Interviewer: How does a small protein grip a site that mixes exposed strand backbone, polar side chains and a bulky tryptophan? The target is an SH3b domain-containing protein from Actinomycetes, and the design is a 78-residue minibinder.

Target sequence: MNTKRTAVTTAAVLTLLGTLFASPAAAAPPQGDFTATGVKIRSSYHTDSSVRGHGNPGDGYTWMGGQSNAEAVHCPDGSVKDHWTYVHNNRTGVEGYVSDCFIREF

Starting binder: MEYLKGWKEEAKKLSPEEVEEILEEIRERYPEELENPEAAEALLALYVRGRLRGKRVEVNIEYNEDGSYDYFNAKPLN

Here is the predicted structure of the unmutated complex.
Amino acid sequence: MNTKRTAVTTAAVLTLLGTLFASPAAAAPPQGDFTATGVKIRSSYHTDSSVRGHGNPGDGYTWMGGQSNAEAVHCPDGSVKDHWTYVHNNRTGVEGYVSDCFIREF
Amino acid sequence: MEYLKGWKEEAKKLSPEEVEEILEEIRERYPEELENPEAAEALLALYVRGRLRGKRVEVNIEYNEDGSYDYFNAKPLN
Repeated sequence: MNTKRTAVTTAAVLTLLGTLFASPAAAAPPQGDFTATGVKIRSSYHTDSSVRGHGNPGDGYTWMGGQSNAEAVHCPDGSVKDHWTYVHNNRTGVEGYVSDCFIREF
Repeated sequence: MEYLKGWKEEAKKLSPEEVEEILEEIRERYPEELENPEAAEALLALYVRGRLRGKRVEVNIEYNEDGSYDYFNAKPLN
């Protein structure tokens, strides 16, 4: 008796369901974020390696490994760090190494 | 090893079965590295981090000439 409640079977309804299923599955929660604008995401754990893309606060990243005892970077807060994290930028999909100076792990 | 700090708390989020799977894989793939406490800790931490993040990692451990632990590299397999 209520078999027709969802029977507004216009193509728009099916299209909405398709886009809903395609979209929500992509939102894996971020595991960290970038702490400055324009943080370079690089092809290697060296400051002279090519830049694949950038990270900005709010992009979020997924952790994908890293390199310890890499090129040391002088951080804005005066510390020196020699670990580079391999990230996947959750907004753009760019993958690469980022100095730990410019990320924060949640 | 400040980068890997907190991995033991993260490991508590895994089931006992998941922890055993990690240990089994590490024993199979990295038997010699387990003889060095710092290398073993790095491997455990990286595997825990990977499992919680849905990632499998390939880990390379490098040593100084005197046999002491030097560094790791971890890369995604998936």

Designer: It has to cover nonpolar surface while giving polar groups partners to replace the water they lose. All structures and outcomes here are computed predictions, with none measured in a laboratory.

In the starting model, the binder's second strand pairs with the target backbone, binder F72 with target S68 and binder A74 with target G66. The binder's Y3, L46, R49, R53 and V57 gather around target W63, and both arginines form salt bridges with target E105.

Interviewer: What does the first round, Y3→F, do?

Designer: It underperforms in silico, so the start remains the working design. In a binder loop, Y3 hydrogen-bonds to target W63 and rests against target H83. Phenylalanine keeps the ring but lacks the hydroxyl. That loss may matter, though the variant has no reliable placement to inspect.

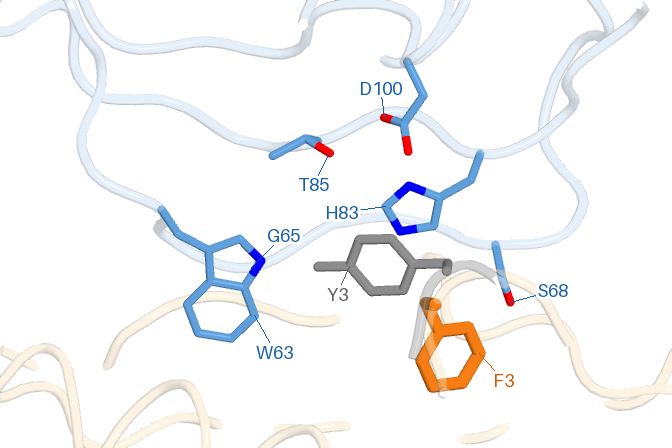
Y3→F laid onto the earlier pose near target W63, H83 and D100, with the old side chain gray, the new one orange and target residues blue. Each close-up shows one of several predicted models, with close polar atoms joined by dashes; the discussion ignores those that don't recur across predictions.

Interviewer: And D70→A, on the second strand?

Designer: The modelled interface improves greatly, and this becomes the working design. Aspartate hydrogen-bonds to target N69, whereas alanine does so through its backbone. Binder A74 and P76 gain contact with target W63, while Y3 loses its hydrogen bond and R49 loses both its W63 contact and its salt bridge. A small nonpolar side chain may let the strand settle more favorably.

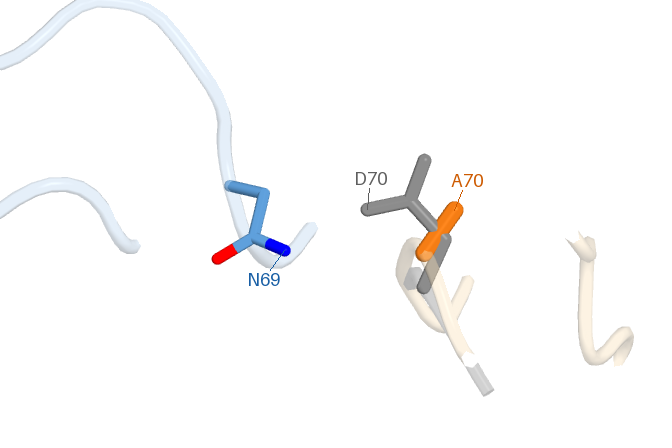
D70→A beside target N69.

Interviewer: How does Y3→F fare on this background?

Designer: It is predicted to weaken binding sharply. Tyrosine now simply lies against target H83, and the phenylalanine variant cannot be placed with confidence. Since the hydrogen bond to target W63 is already gone, the contacts don't explain the penalty.

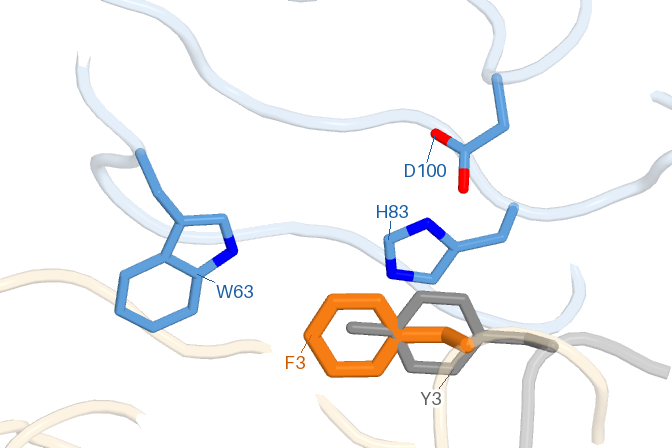
Y3→F with target W63, H83 and D100.

Interviewer: What about K55→R, in a binder loop?

Designer: The modelled interface is essentially unchanged, and lysine stays. Both residues are long and positively charged, and both lean on target W63. Arginine adds a hydrogen bond to that tryptophan's backbone, but an extra bond need not bring a net gain.

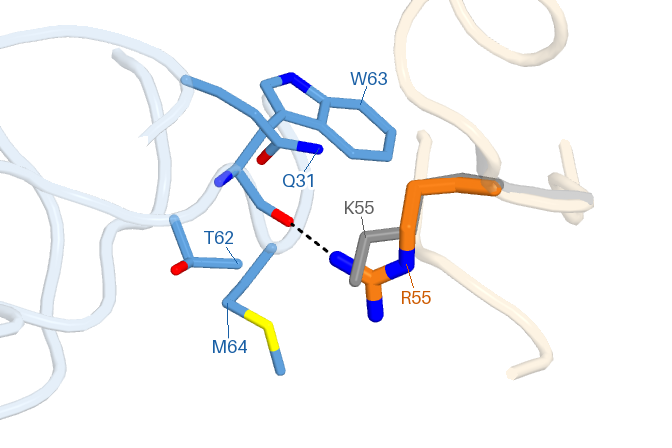
K55→R near target T62, W63 and M64, with the old binder laid onto the new pose.

Interviewer: Back on the second strand, what does F72→V do?

Designer: It underperforms badly in silico. F72 pairs its backbone with target S68 and presses against S68 and H83, while the valine variant yields no dependable pose. Valine generally suits strands, but it is probably too short to replace the ring's contacts.

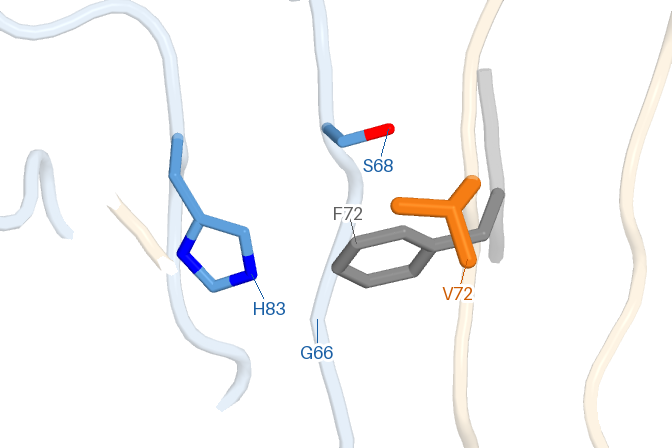
F72→V laid onto the earlier pose, with target G66, S68 and H83.

Interviewer: And K75→R, farther along that strand?

Designer: Predicted binding weakens greatly, so K75 stays. Lysine only grazes target W63, M64 and G65, yet with arginine the binder has no convincing placement. The charge is conserved, and such light contacts offer no clear explanation.

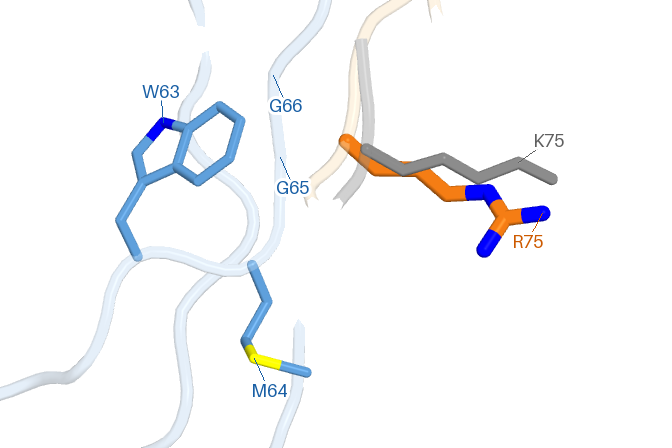
K75→R laid onto the earlier pose, with target W63, M64, G65 and G66.

Interviewer: What happens with Y71→R?

Designer: It performs about the same in silico and is not carried forward. This second-strand tyrosine lies across target Q67, S68 and N69, which arginine merely brushes. Giving up that packing at little cost suggests it contributes little overall.

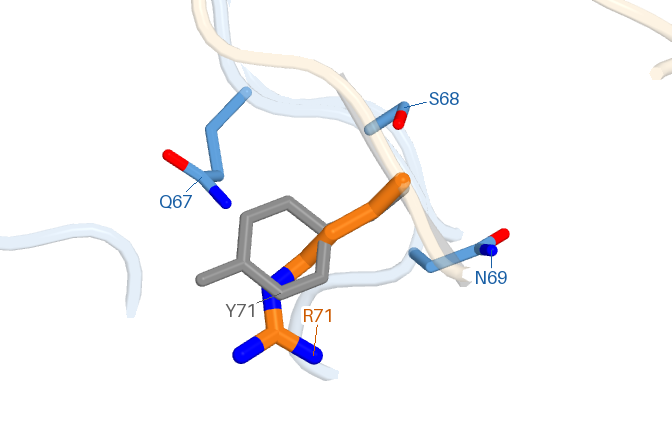
Y71→R beside target Q67, S68 and N69.

Interviewer: In the binder's fourth helix, how about R53→Y?

Designer: The modelled interface deteriorates severely. R53 contacts target Q31 and W63, makes a backbone hydrogen bond with Q31, and pairs its charge with target E105. The tyrosine variant has no trustworthy pose. A neutral ring cannot preserve the salt bridge, which plausibly accounts for part of the loss.

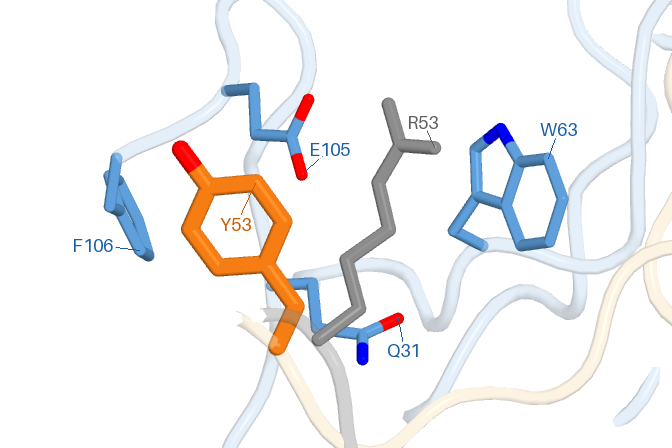
R53→Y laid onto the earlier pose, with target Q31, W63 and E105.

Interviewer: What comes of A74→L?

Designer: A large predicted weakening of binding. On the second strand, A74 touches target W63 while its backbone pairs with target G66. Leucine leaves the binding arrangement unresolved. My inference is that a larger side chain lacks room where the backbones come so close.

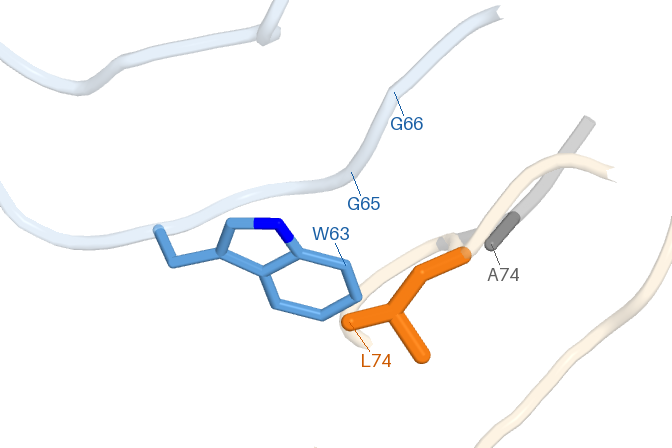
A74→L laid onto the earlier pose, with target W63, G65 and G66.

Interviewer: And the mutation Y71→F?

Designer: It underperforms by a wide margin in silico. Tyrosine's contacts with target Q67, S68 and N69 give way to an uncertain pose. Only the hydroxyl is removed, yet arginine also lacks it and is tolerated, so the contacts leave this unexplained.

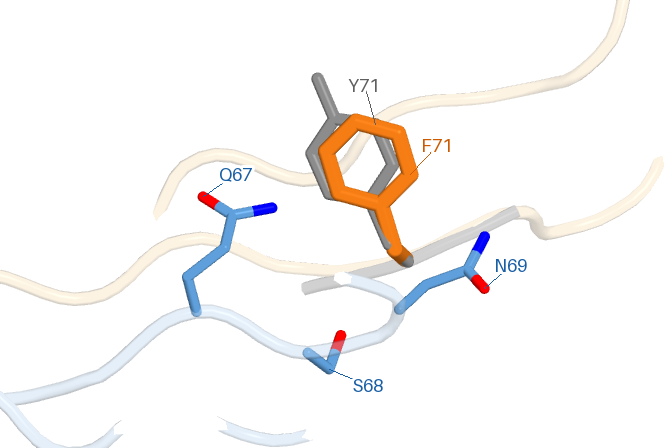
Y71→F with target Q67, S68 and N69.

Interviewer: How does A74→I compare with the working design?

Designer: The modelled interface deteriorates steeply, and alanine stays. Isoleucine favors strands, but no credible pose replaces alanine's fit against target W63 and G66. As with leucine, bulk is the likely difficulty, wherever the side chain branches.

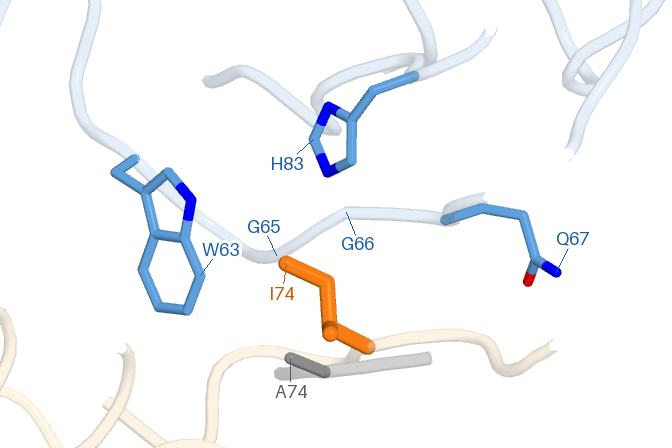
A74→I laid onto the earlier pose, with target W63, G66 and H83.

Interviewer: What does Y3→Q do in the loop?

Designer: It is expected to weaken binding substantially. Glutamine can hydrogen-bond but has no ring to lay against target H83, and the variant's placement is uncertain. Together with phenylalanine, it suggests that neither polarity nor a ring alone substitutes for tyrosine.

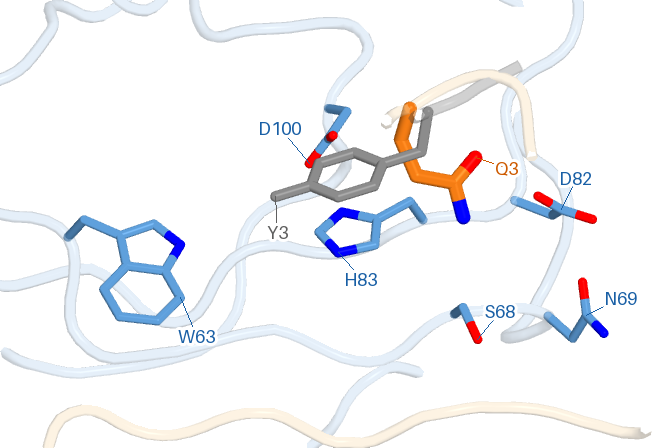
Y3→Q laid onto the earlier pose, with target W63, H83 and D100.

Interviewer: And Y71→G?

Designer: It outperforms the working design in silico and takes its place. Glycine gives up tyrosine's packing and only skims target S68 and N69. Target Q67 gains a hydrogen bond with binder E62 and a backbone hydrogen bond with binder F72, while binder N73 loses one to the backbone of target G66. Removing the side chain may let its neighbors adjust around Q67, though that doesn't explain why phenylalanine fares so much worse than tyrosine or arginine.

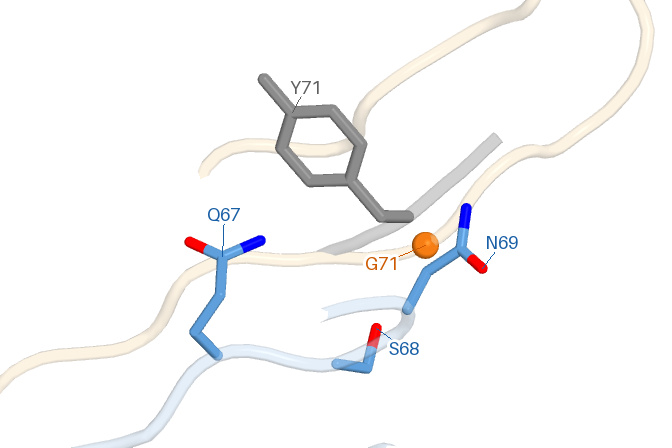
Y71→G beside target Q67, S68 and N69.

Interviewer: On the same strand, what about N73→L?

Designer: The modelled interface deteriorates greatly. Asparagine hydrogen-bonds to target Q67. Leucine still touches that residue, but its side chain can neither donate nor accept a hydrogen bond, so the target's amide probably loses a useful partner.

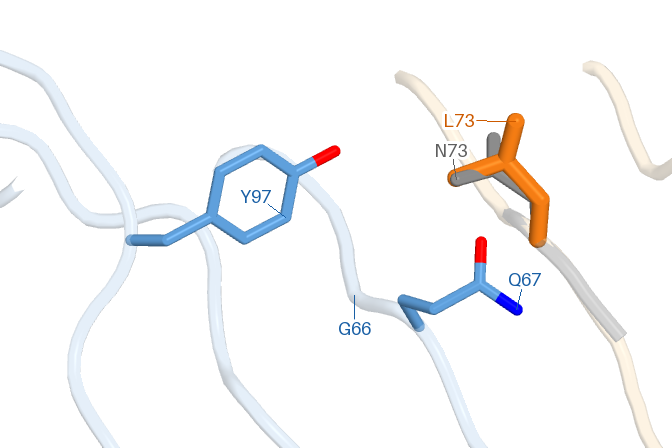
N73→L with target G66, Q67 and Y97.

Interviewer: What does E62→Q do on the binder's first strand?

Designer: Predicted binding holds about level, and glutamate stays. Glutamine has similar reach and keeps the hydrogen bond to target Q67, which suggests the negative charge is dispensable.

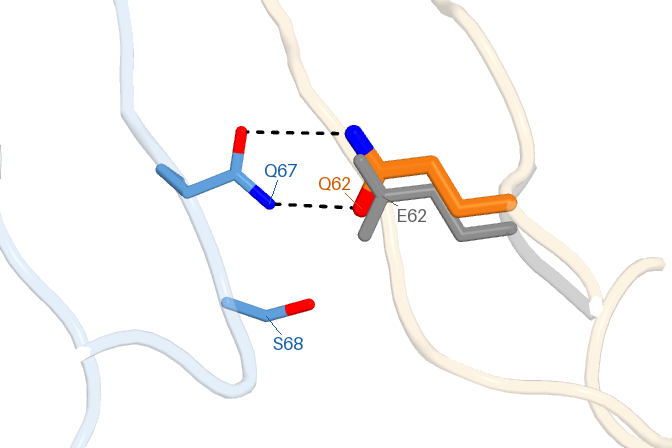
E62→Q near target Q67 and S68.

Interviewer: With glycine now at binder position 71, how does Y3→F fare?

Designer: It underperforms heavily in silico. Tyrosine touches target H83, and phenylalanine touches both H83 and W63. Binder L46 and R49 regain contact with W63, and R49 recovers its salt bridge to target E105. However, binder F72 leaves H83, binder A74 leaves W63, and binder R53 loses its backbone hydrogen bond with target Q31. The lost contacts may matter more than those gained, but why the hydroxyl makes this difference is unclear.

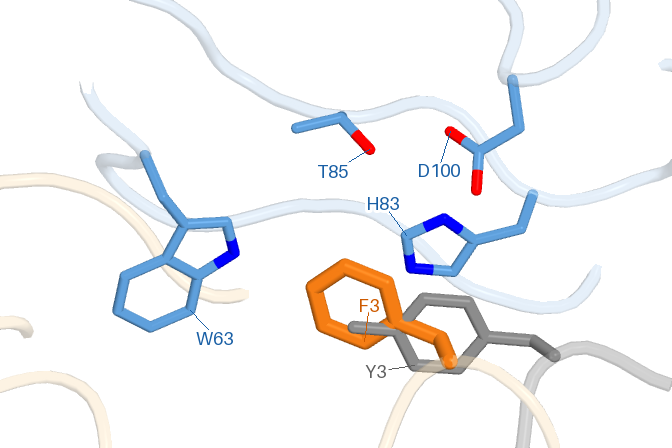
Y3→F with target W63, H83, T85 and D100.

Interviewer: What about the round with A70→N?

Designer: Binding is predicted to weaken markedly, so alanine stays. Asparagine keeps the backbone hydrogen bond with target N69 and adds further bonding to it. Binder L46 and R49 gain contact with target W63, and binder N73 with target Q67. But binder A74 and P76 part from W63, and binder R53 loses its bond with target Q31. Aspartate also fares worse than alanine here, so charge alone is an unlikely cause. A polar side chain engaging N69 may hold the strand less favorably.

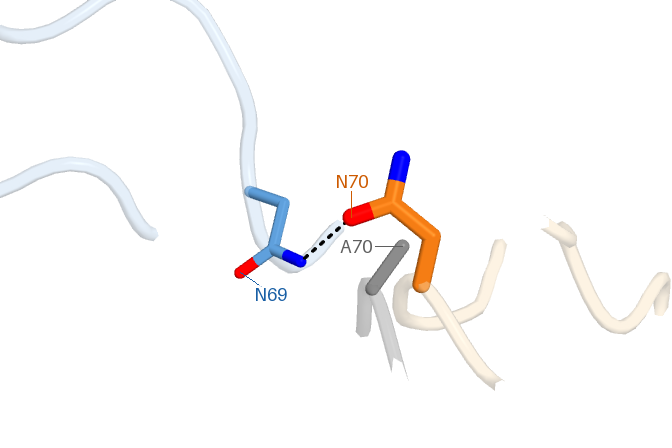
A70→N beside target N69.

Interviewer: And E62→D?

Designer: The modelled interface deteriorates sharply, and the mutation is dropped. Aspartate keeps the charge but is a carbon shorter, and it scarcely reaches target Q67, where glutamate forms a hydrogen bond. The pose shifts, and binder R53 loses its backbone hydrogen bond with target Q31. Since glutamine is tolerated, reach appears to matter more than charge.

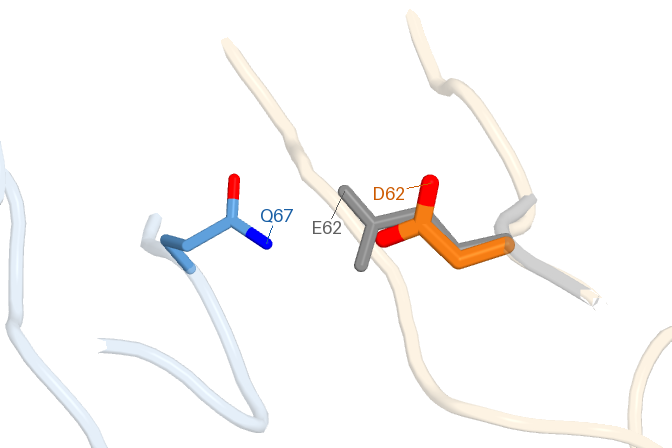
E62→D near target Q67, with the old binder laid onto the new pose.

Interviewer: Which design ranks highest overall?

Designer: The one carrying D70→A + Y71→G. It far outperforms the start in silico, and its interface is predicted with confidence.

Final binder: MEYLKGWKEEAKKLSPEEVEEILEEIRERYPEELENPEAAEALLALYVRGRLRGKRVEVNIEYNEDGSYAGFNAKPLN

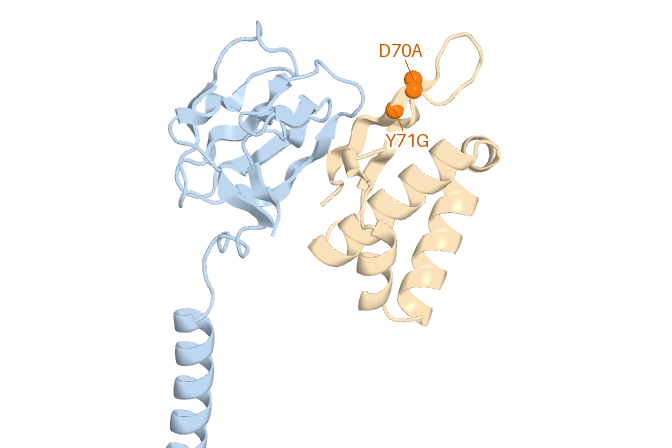
The whole final complex, with the target pale blue, the binder pale orange and the changes D70→A + Y71→G as orange spheres.

Interviewer: So what does this target want from a binder?

Designer: The predictions favor a strand that pairs with the backbone of target G66 and S68. On that strand they favor alanine at 70, glycine at 71, an aromatic ring at 72 against target H83, and a small residue at 74. Target Q67 is best served by polar partners: asparagine at binder position 73, and glutamate or glutamine at 62.

Around target W63, they favor contact from binder R53, K55, V57, A74 and P76, with R53 also supplying a positive charge for target E105. Position 55 accepts arginine too, while 57 and 76 are supported only by their modelled contacts. Tyrosine at 3 and lysine at 75 are preferred for reasons the contacts don't fully reveal.

In the binder, the predictions argue against bulk at 74, aspartate or asparagine at 70, phenylalanine at 71, a shorter side chain at 62, and losing the ring at 72, the amide at 73 or the arginine at 53. Even a conservative swap, or one that adds contacts, can greatly weaken predicted binding at this site.